Interviewer: What chemical problem does this site pose?

Designer: The target, a lipocalin-like domain-containing protein from Chondrinema litorale, presents strands that mix charged and hydrophobic side chains, beside a proline-rich loop. A small helical binder has to cover the greasy parts without stranding charges or polar groups away from water. Every structure and binding effect we discuss comes from computation, and none from measurement.

Interviewer: The target sequence is: MIQLAKEKIGTRILGSWKLVNWVYETEAGEIVDFYGKDPHGLLVFLDSGYMSVHVYKNNRTKFNDLALNSGSIEEKANSFSTFTAYYGIYEEVRPGVFETAVEGALIPDWLGTTQIRYAELKDDILVLSTPPTPTSEGLRTFRLTWEKVDRG

The starting minibinder is: QSSADSKFTDEEYRRHFKQQAKLLMKKTGNPELLKEFEKVLKSGGLKEETRKELKELVKEVYSQ

Co-folded model of the target and the binder:
């Protein structure tokens, strides 16, 4: 019996996921940690149709101030460049392919864009990858690995 | 064995590529950007006609 089509991930995507790593692959096939070792993040897919995600580097420099809008220009820039976040309405447009219409994001240019990801789900591990993407630093394919959070 | 199970269709890649290319070219105005886009088109596993279409789009965007 030949398996002719992939099945949608569907409701198995729902829930909370904790970041395991965030890498990109160079044209030479080298795997590079994008936010260094031991990055952090939470990804949530809701039955309302919303998703939300934030990821950040380990050991970020603190401002030593809890106030909103604190920090020097340098502290703010470092904080901004070590954190990524967005949310929007997601849809599995075909088996394993998810699109998010971005409603809000840390990087303003992401607003109103569509972020496309290929999802591979095996057991409690979800891998989300981008298409090969031209950047000012070259061609990069990003991959984020997520682990399901127990609800117990 | 692998066959027609690429992660993204040509249309999905086309939308992604156009979104990136328009922003990068508008921001930089850098003629070297065309070379990067052509490299991506070669390495992206795209059908011949889709690759040609995206090359023409890049030329149009760059010429503005």
């Amino acid at each position: 019996m030949i398996q002719l089509a992939k099945e949608k991930i569907g409701t198995r995507i729902l829930g909370s996921w904790k970041l395991v790593n965030w890498v990109y692959e160079t044209e030479a096939g080298e795997i590079v940690d994008f936010y260094g070792k031991d990055p952090h993040g939470l990804l949530v897919f809701l039955d309302s149709g919303y998703m939300s995600v934030h990821v950040y580097k380990n050991n970020r420099t603190k401002f030593n101030d809890l106030a909103l809008n604190s920090g020097s220009i340098e502290e703010k820039a470092n904080s901004f460049s070590t954190f990524t976040a967005y949310y929007g309405i997601y849809e599995e447009v075909r088996p394993g392919v998810f699109e998010t219409a971005v409603e809000g994001a840390l990087i303003p240019d992401w607003l109103g864009t569509t972020q496309i990801r290929y999802a591979e789900l095996k057991d409690d591990i979800l891998v989300l990858s981008t298409p090969p993407t031209p950047t000012s630093e070259g061609l990069r394919t990003f991959r984020l690995t997520w682990e399901k959070v127990d609800r117990g | 064995q692998s066959s027609a199970d690429s992660k993204f269709t040509d249309e999905e890649y086309r939308r992604h590529f156009k979104q990136q290319a328009k922003l990068l070219m508008k921001k930089t105005g850098n003629p070297e950007l065309l070379k990067e886009f052509e490299k991506v088109l070669k390495s992206g596993g795209l059908k011949e006609e889709t690759r040609k279409e995206l090359k023409e789009l890049v030329k149009e965007v760059y010429s503005q």

How do they meet?

Designer: In the binder's opening loop, Lys7 pairs with target Glu120 and hydrogen-bonds through its backbone to Arg94, while Phe8 lies against target Ile116, Arg117, Tyr118, Thr130 and Pro131. From helix 1, Glu12 and Arg15 form salt bridges with target Arg94 and Glu99. From helix 2, Lys39 pairs with target Glu27. All mutations are in the binder, and each candidate is built on, and compared with, the best design so far.

Interviewer: What happens with Glu36→Tyr, Ser43→Leu and Ser63→Asn?

Designer: A large predicted loss. In helix 2, Glu36 only grazes target Gly138 and Ser43 has no stable contact; neither does Ser63, in the tail. The candidate has no reliable placement on the target, and the sparse old contacts don't explain why.

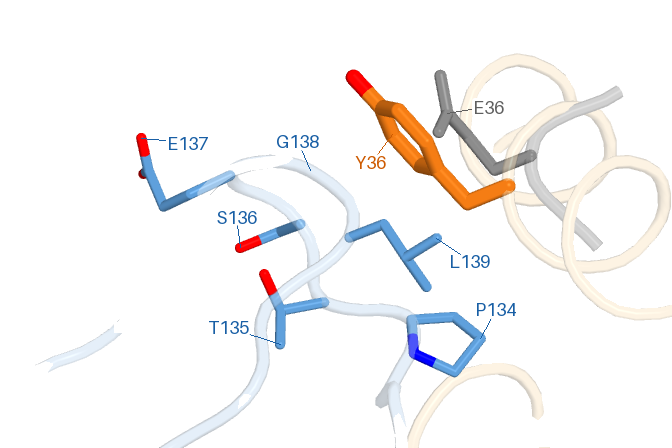
Glu36→Tyr near target Pro134, Gly138 and Leu139, with the old side chain gray, the new one orange and target residues blue. Dashes in these pictures mark polar contacts in a single prediction; only those that persist from model to model count as bonds in the text.

Interviewer: And Tyr13→Asp, Phe37→Ile and Val40→Pro?

Designer: Predicted binding is sharply reduced, with no dependable pose. Tyr13, in helix 1, rests on target Pro132, whereas Phe37 and Val40 offer the target little. Aspartate replaces a ring with a charge, and proline may disrupt helix 2. Either could be responsible.

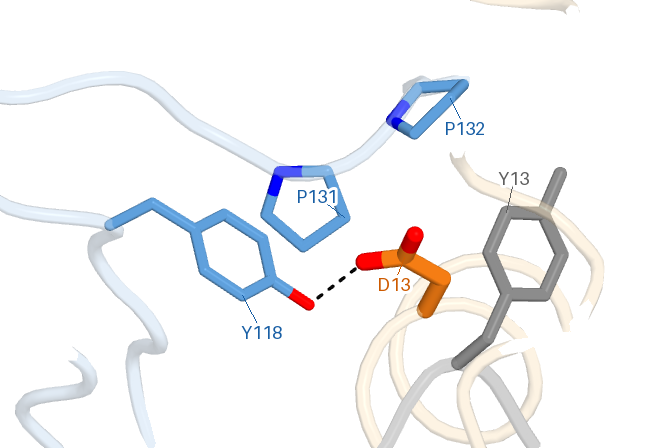
Tyr13→Asp beside target Tyr118, Pro131 and Pro132.

Interviewer: What about Phe8→Ile, Glu12→Asp and Phe17→Tyr?

Designer: They come out far behind in the prediction, and the docking is uncertain. Isoleucine may not fill Phe8's broad patch, and the shorter aspartate may struggle to reach target Arg94. Phe17, in helix 1, has no regular contact to lose.

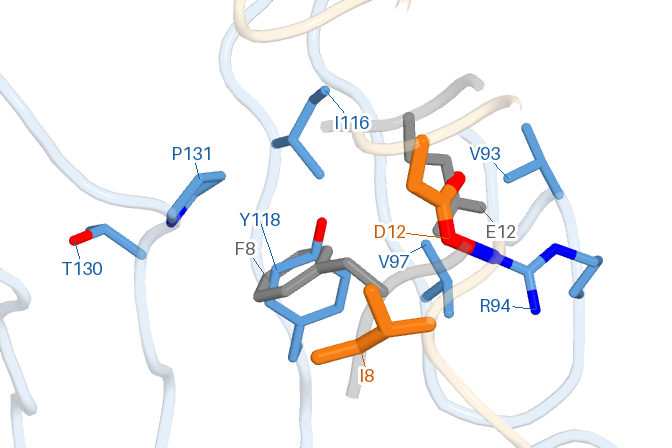
Phe8→Ile and Glu12→Asp among target Arg94, Ile116, Tyr118 and Pro131.

Interviewer: How do Lys7→Ile, Gln20→Leu and Leu24→Trp fare?

Designer: The set is predicted to weaken binding greatly, leaving no trustworthy arrangement. Isoleucine cannot replace Lys7's salt bridge to target Glu120. Gln20 and Leu24, in helix 1, only brush the target around Pro134, though a bulky tryptophan could crowd that loop.

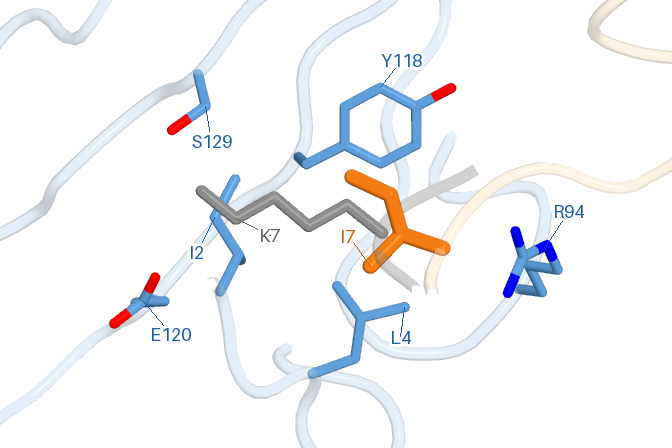
Lys7→Ile near target Arg94, Tyr118 and Glu120.

Interviewer: What does Phe37→Trp do alone?

Designer: Predicted binding is essentially unchanged. Neither ring keeps a contact with the target, so the added bulk seems to buy nothing. Lys39's salt bridge to target Glu27 drops out with little apparent cost. We keep the starting design.

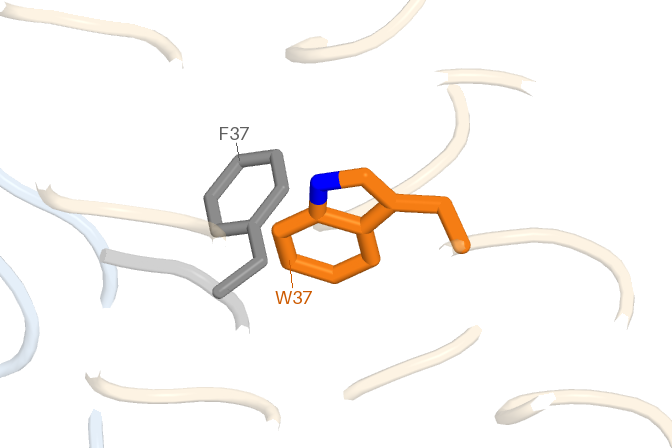
Phe37→Trp, with the old binder laid onto the new pose and no target residue close enough to draw.

Interviewer: Now Tyr13→Phe, Glu36→Asp and Lys39→Arg?

Designer: A heavy predicted loss, with no convincing pose. These look mild: phenylalanine keeps the ring that meets target Pro132, aspartate keeps the acid near Gly138, and arginine keeps a positive charge for Glu27. The contacts offer no clear explanation.

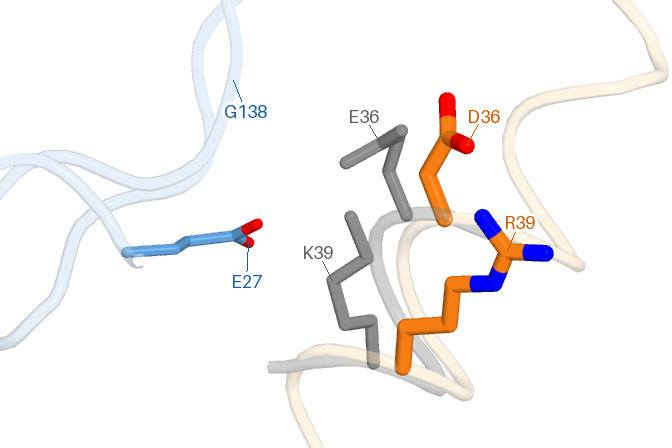
Glu36→Asp and Lys39→Arg, laid onto the earlier pose, near target Glu27 and Gly138.

Interviewer: Suppose we take Glu12→Met and Tyr13→Met.

Designer: Predicted binding falls steeply, and the binder finds no settled position. Methionine could still touch target Ile116, as Glu12 does, but cannot pair with Arg94. At position 13, a flexible chain may also cover target Pro132 less well than a ring.

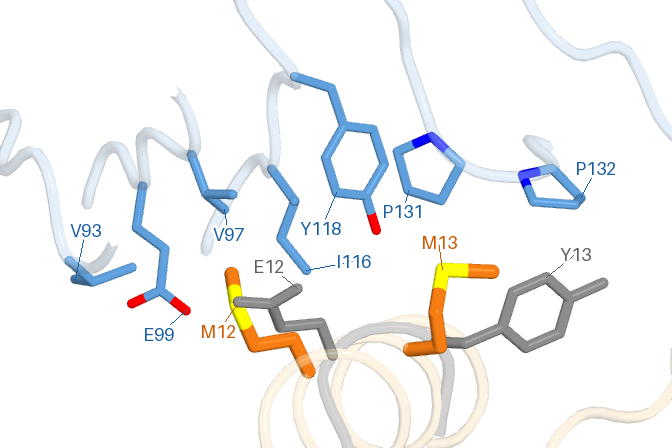
Glu12→Met and Tyr13→Met near target Ile116, Pro131 and Pro132.

Interviewer: And Tyr13→Gln with Arg15→His?

Designer: The pair lands far behind in the prediction, without a reliable complex. The ring on target Pro132 goes, and histidine, shorter and mostly neutral, is probably a poor partner for target Glu99. The two effects can't be separated.

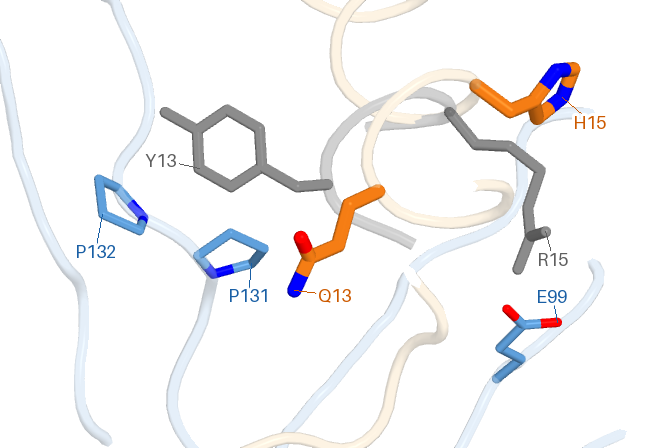
Tyr13→Gln and Arg15→His, laid onto the earlier pose, near target Glu99, Pro131 and Pro132.

Interviewer: What comes of Phe17→Tyr with Ser43→Leu?

Designer: A predicted gain. Neither old residue has a lasting contact, but Tyr17 hydrogen-bonds to the backbone of target Pro132, presumably through its added hydroxyl, and Leu43 leans on the same proline. His16, Leu33 and Glu36 also pick up target Ile116, Thr135 and Pro134, respectively. Both mutations appeared in losing candidates, so a group's result need not hold for each member. This becomes the best design so far.

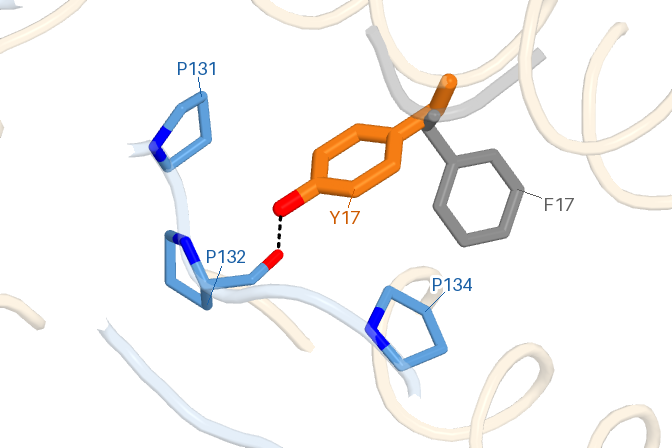
Phe17→Tyr beside target Pro131, Pro132 and Pro134.

Interviewer: How about His16→Phe, Glu36→Tyr and Val40→Ala?

Designer: Predicted binding is improved, and all three carry forward. Glu36 sat close to target Glu27, a like charge; tyrosine removes that pairing and spreads over target Pro134, Glu137, Gly138 and Leu139. Phe16, in helix 1, touches target Pro131 and Thr133, where histidine touched Ile116 and Pro131. Position 40 shifts from target Pro134 to Leu139, and Thr9 reaches target Arg94. Less repulsion and better coverage of the loop plausibly both help.

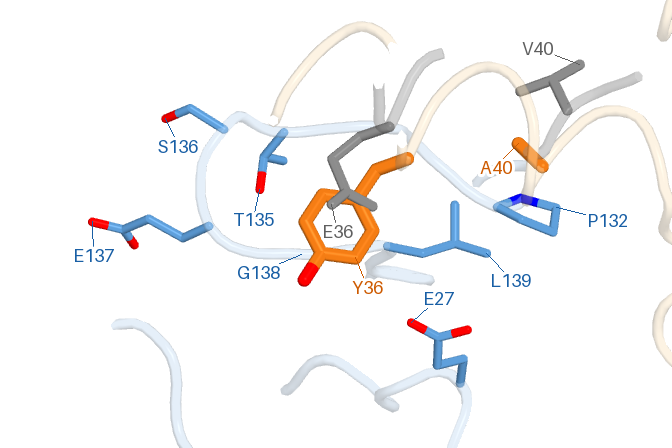
Glu36→Tyr and Val40→Ala near target Glu27, Gly138 and Leu139.

Interviewer: What follows from Phe8→Tyr, Glu32→Tyr and Lys39→Met?

Designer: They are predicted to weaken binding severely, and no pose is dependable. The hydroxyl at position 8 may fit badly in the patch around target Ile116. In helix 2, a bulky ring replaces Glu32 against target Ser136, and methionine gives up the charge that pairs with Glu27.

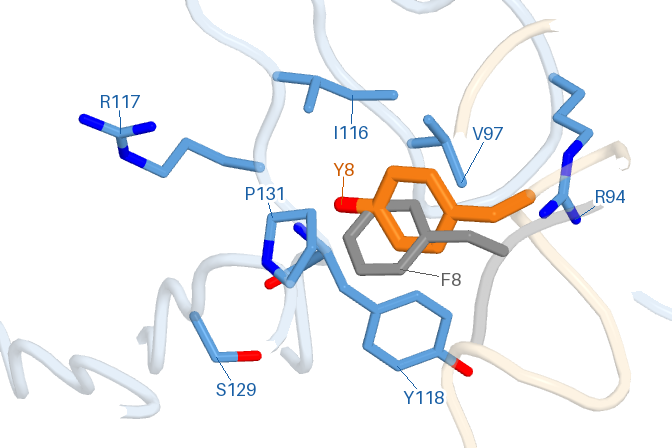
Phe8→Tyr, laid onto the earlier pose, among target Val97, Ile116, Tyr118 and Pro131.

Interviewer: And Phe8→Tyr alongside Phe16→Asp and Ala40→Asp?

Designer: Another large predicted loss, with the placement unresolved. Aspartates replace the nonpolar groups lying on target Pro131, Thr133 and Leu139, and burying charge is costly. That could be enough, so Tyr8 can't be singled out.

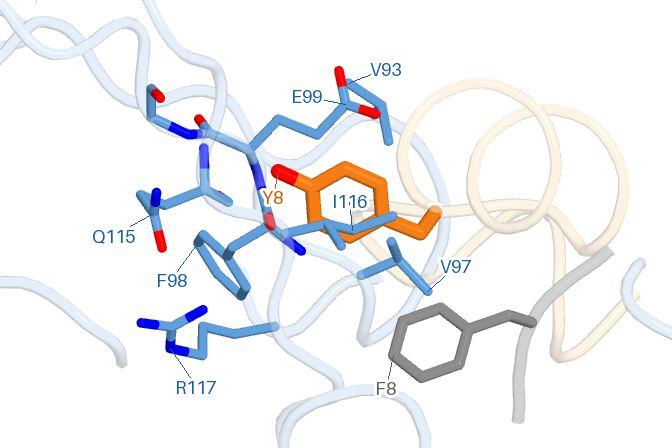
Phe8→Tyr, laid onto the earlier pose, near target Val97, Glu99, Ile116 and Arg117.

Interviewer: Where do Lys39→Arg, Lys55→Leu and Leu57→Tyr leave us?

Designer: Ahead in the prediction, so all three stay. Arginine retains the salt bridge to target Glu27, while positions 55 and 57, in helix 3, remain off the interface. Phe8, Tyr17 and Gln20 gain target Val97, Pro134 and Thr133, respectively, as helix 2 loses some contacts along Thr135 to Glu137. The binder may be seated a little differently, but the contacts don't identify a cause.

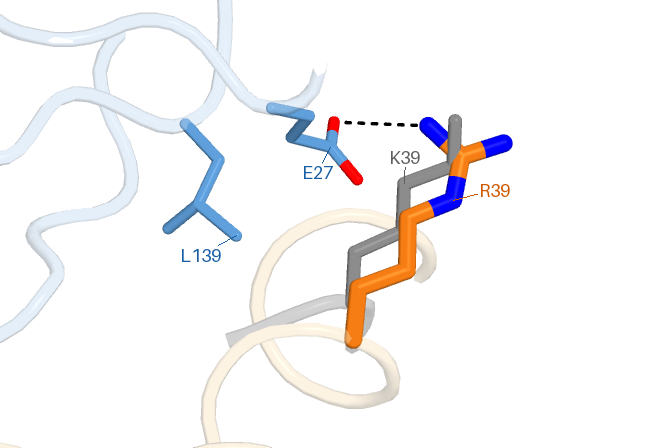
Lys39→Arg near target Glu27 and Leu139.

Interviewer: What of Glu12→Gly, Leu33→Trp and Arg39→Met?

Designer: Predicted binding is greatly reduced, with no credible docking. The charges that pair with target Arg94 and Glu27 disappear together. Glycine may also loosen helix 1, and tryptophan may be too large where Leu33, in helix 2, meets target Ser136.

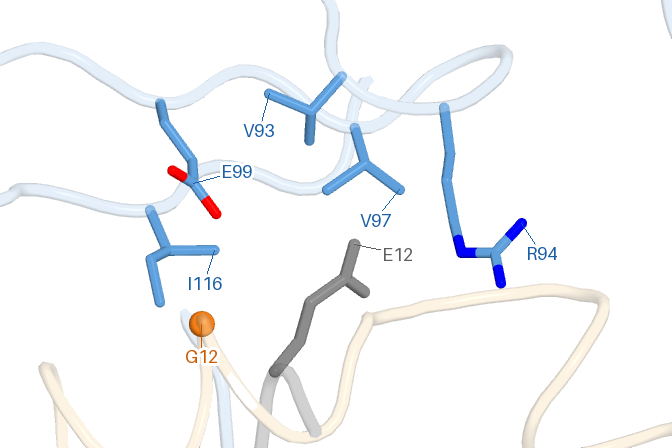
Glu12→Gly near target Arg94, Val97 and Ile116.

Interviewer: Take Lys7→Pro, Phe37→Tyr and Ala40→Val.

Designer: That is a large predicted loss, although a pose survives. Pro7 keeps the backbone hydrogen bond to target Arg94 and the contact with Tyr118, adding Ile2 and Leu4, but the Glu120 salt bridge is gone. Tyr37 touches target Pro134, as Phe37 by now does. Val40 keeps target Leu139 but loses Pro134, whose backbone also loses its hydrogen bond from Gln20. Leu33 leaves target Ser136. The new packing apparently fails to repay these losses.

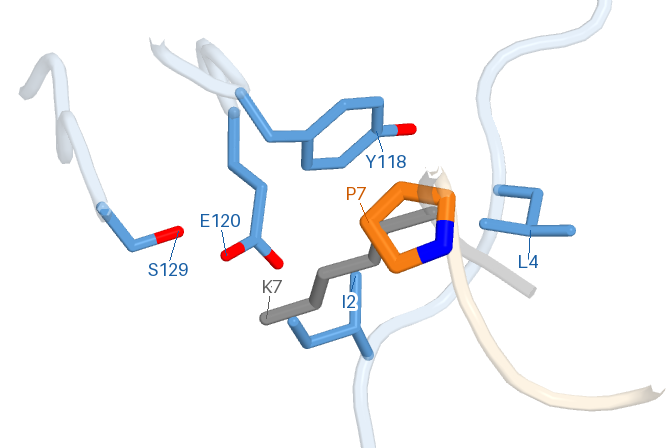
Lys7→Pro among target Ile2, Leu4, Tyr118 and Glu120.

Interviewer: How do Lys7→Val, Tyr17→Leu and Phe37→Trp do?

Designer: They fall far behind in the prediction, with no secure pose. Valine cannot pair with target Glu120, and leucine cannot hydrogen-bond to Pro132. Tryptophan was tolerated at position 37 earlier, but that position now touches target Pro134, so it may matter here.

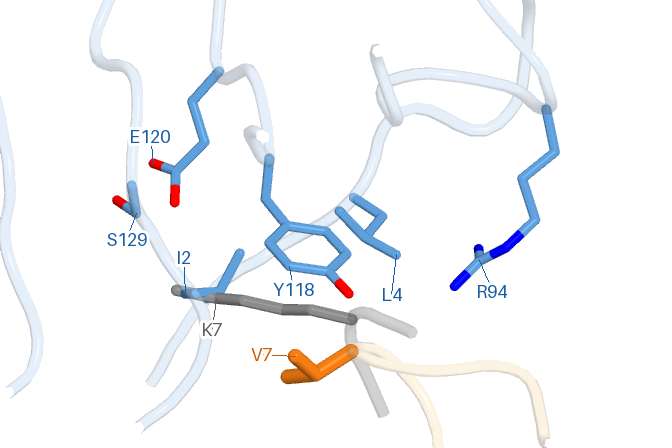
Lys7→Val near target Arg94, Tyr118 and Glu120.

Interviewer: And Arg15→Gln, Tyr17→Phe and Phe37→Val?

Designer: Predicted binding drops sharply, and the complex is ill-defined. The charge facing target Glu99 goes, as does the hydroxyl near the Pro132 backbone, while valine offers Pro134 less surface. Any of these could contribute.

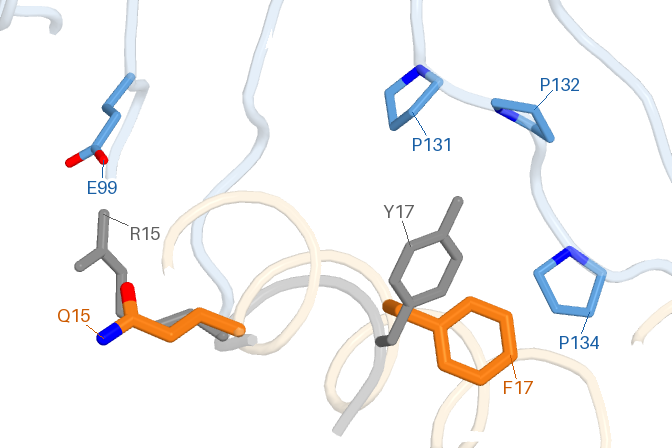
Tyr17→Phe and Arg15→Gln near target Glu99, Pro132 and Pro134.

Interviewer: What does Gly44→Val do by itself?

Designer: It is predicted to strengthen binding, and it is kept. Glycine, in the loop after helix 2, makes no steady contact, whereas valine settles against target Pro132. Phe8 loses target Thr130, but the added nonpolar contact seems to outweigh that. Here the gain belongs to a single mutation.

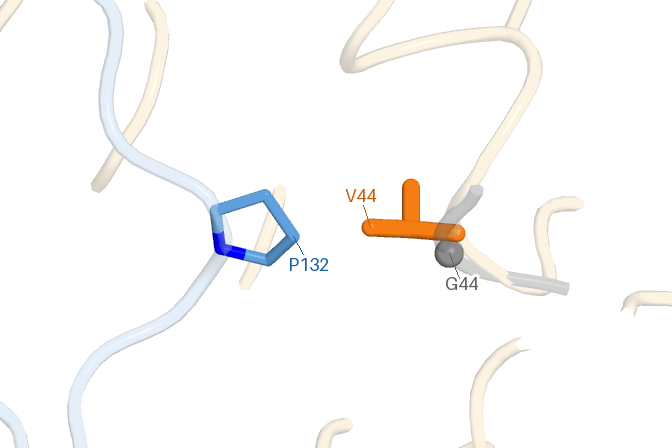
Gly44→Val beside target Pro132.

Interviewer: And Tyr36→Lys?

Designer: A large predicted loss. Tyrosine covers target Pro134, Gly138 and Leu139, while lysine keeps only Gly138. Gln20 also loses target Thr133 and its hydrogen bond to Pro134, and Leu24 slips off that proline. A positive charge might seem suited to nearby target Glu27, but the ring's broad surface appears to matter more, perhaps by holding the loop against helix 1.

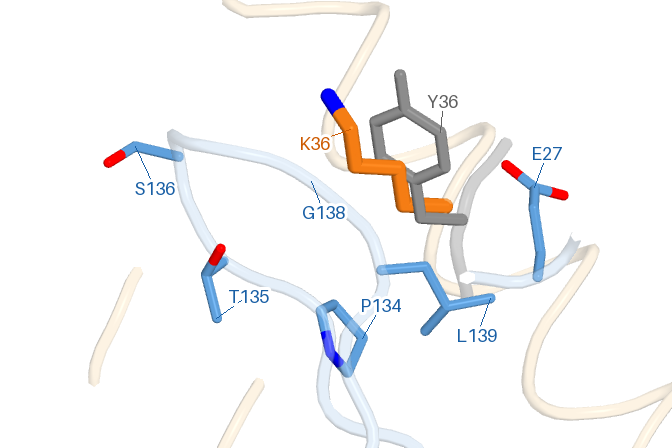
Tyr36→Lys near target Glu27, Pro134, Gly138 and Leu139.

Interviewer: Which design is best overall?

Designer: The one that adds Gly44→Val to His16→Phe, Phe17→Tyr, Glu36→Tyr, Lys39→Arg, Val40→Ala, Ser43→Leu, Lys55→Leu and Leu57→Tyr. It comes out far ahead of the start in the prediction, with a confidently modelled interface, although Leu43 no longer has a steady target contact.

Its sequence is: QSSADSKFTDEEYRRFYKQQAKLLMKKTGNPELLKYFERALKLVGLKEETRKELLEYVKEVYSQ

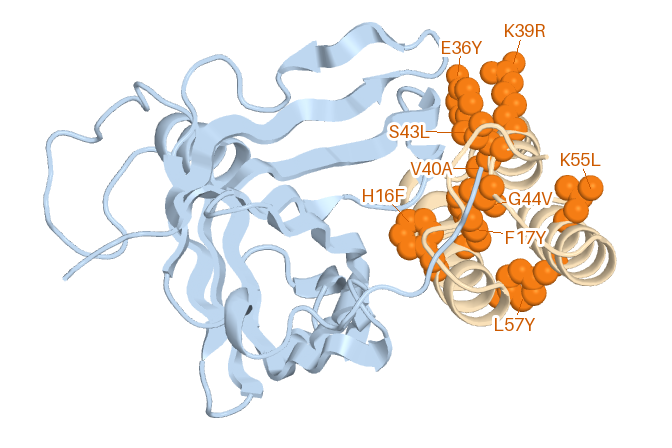
The final complex, with the target pale blue, the binder pale orange and side chains that differ from the start as orange spheres.

Interviewer: So what does this target want from a binder?

Designer: The predictions favor nonpolar cover for the target's stretch from Pro131 to Leu139: binder rings at 13, 16, 17, 36 and 37, alanine at 40 and valine at 44. They also favor hydrogen bonds to that stretch's backbone, from Tyr17 and Gln20. On the strands, they favor Phe8 over the patch around target Ile116, with Lys7, Glu12 and Arg15 matching target Glu120, Arg94 and Glu99. Arg39 pairs with target Glu27, though that pairing seemed dispensable in the starting design.

The evidence is clearest for Tyr36 and Val44, each compared through a lone mutation; the rest relies on modelled contacts and grouped changes. With that caution, the predictions argue against stripping the strand-facing charges, replacing Phe8 or Tyr13, putting proline into helix 2, or placing a charge at 16, 36 or 40, where the target's loop appears to prefer a nonpolar surface.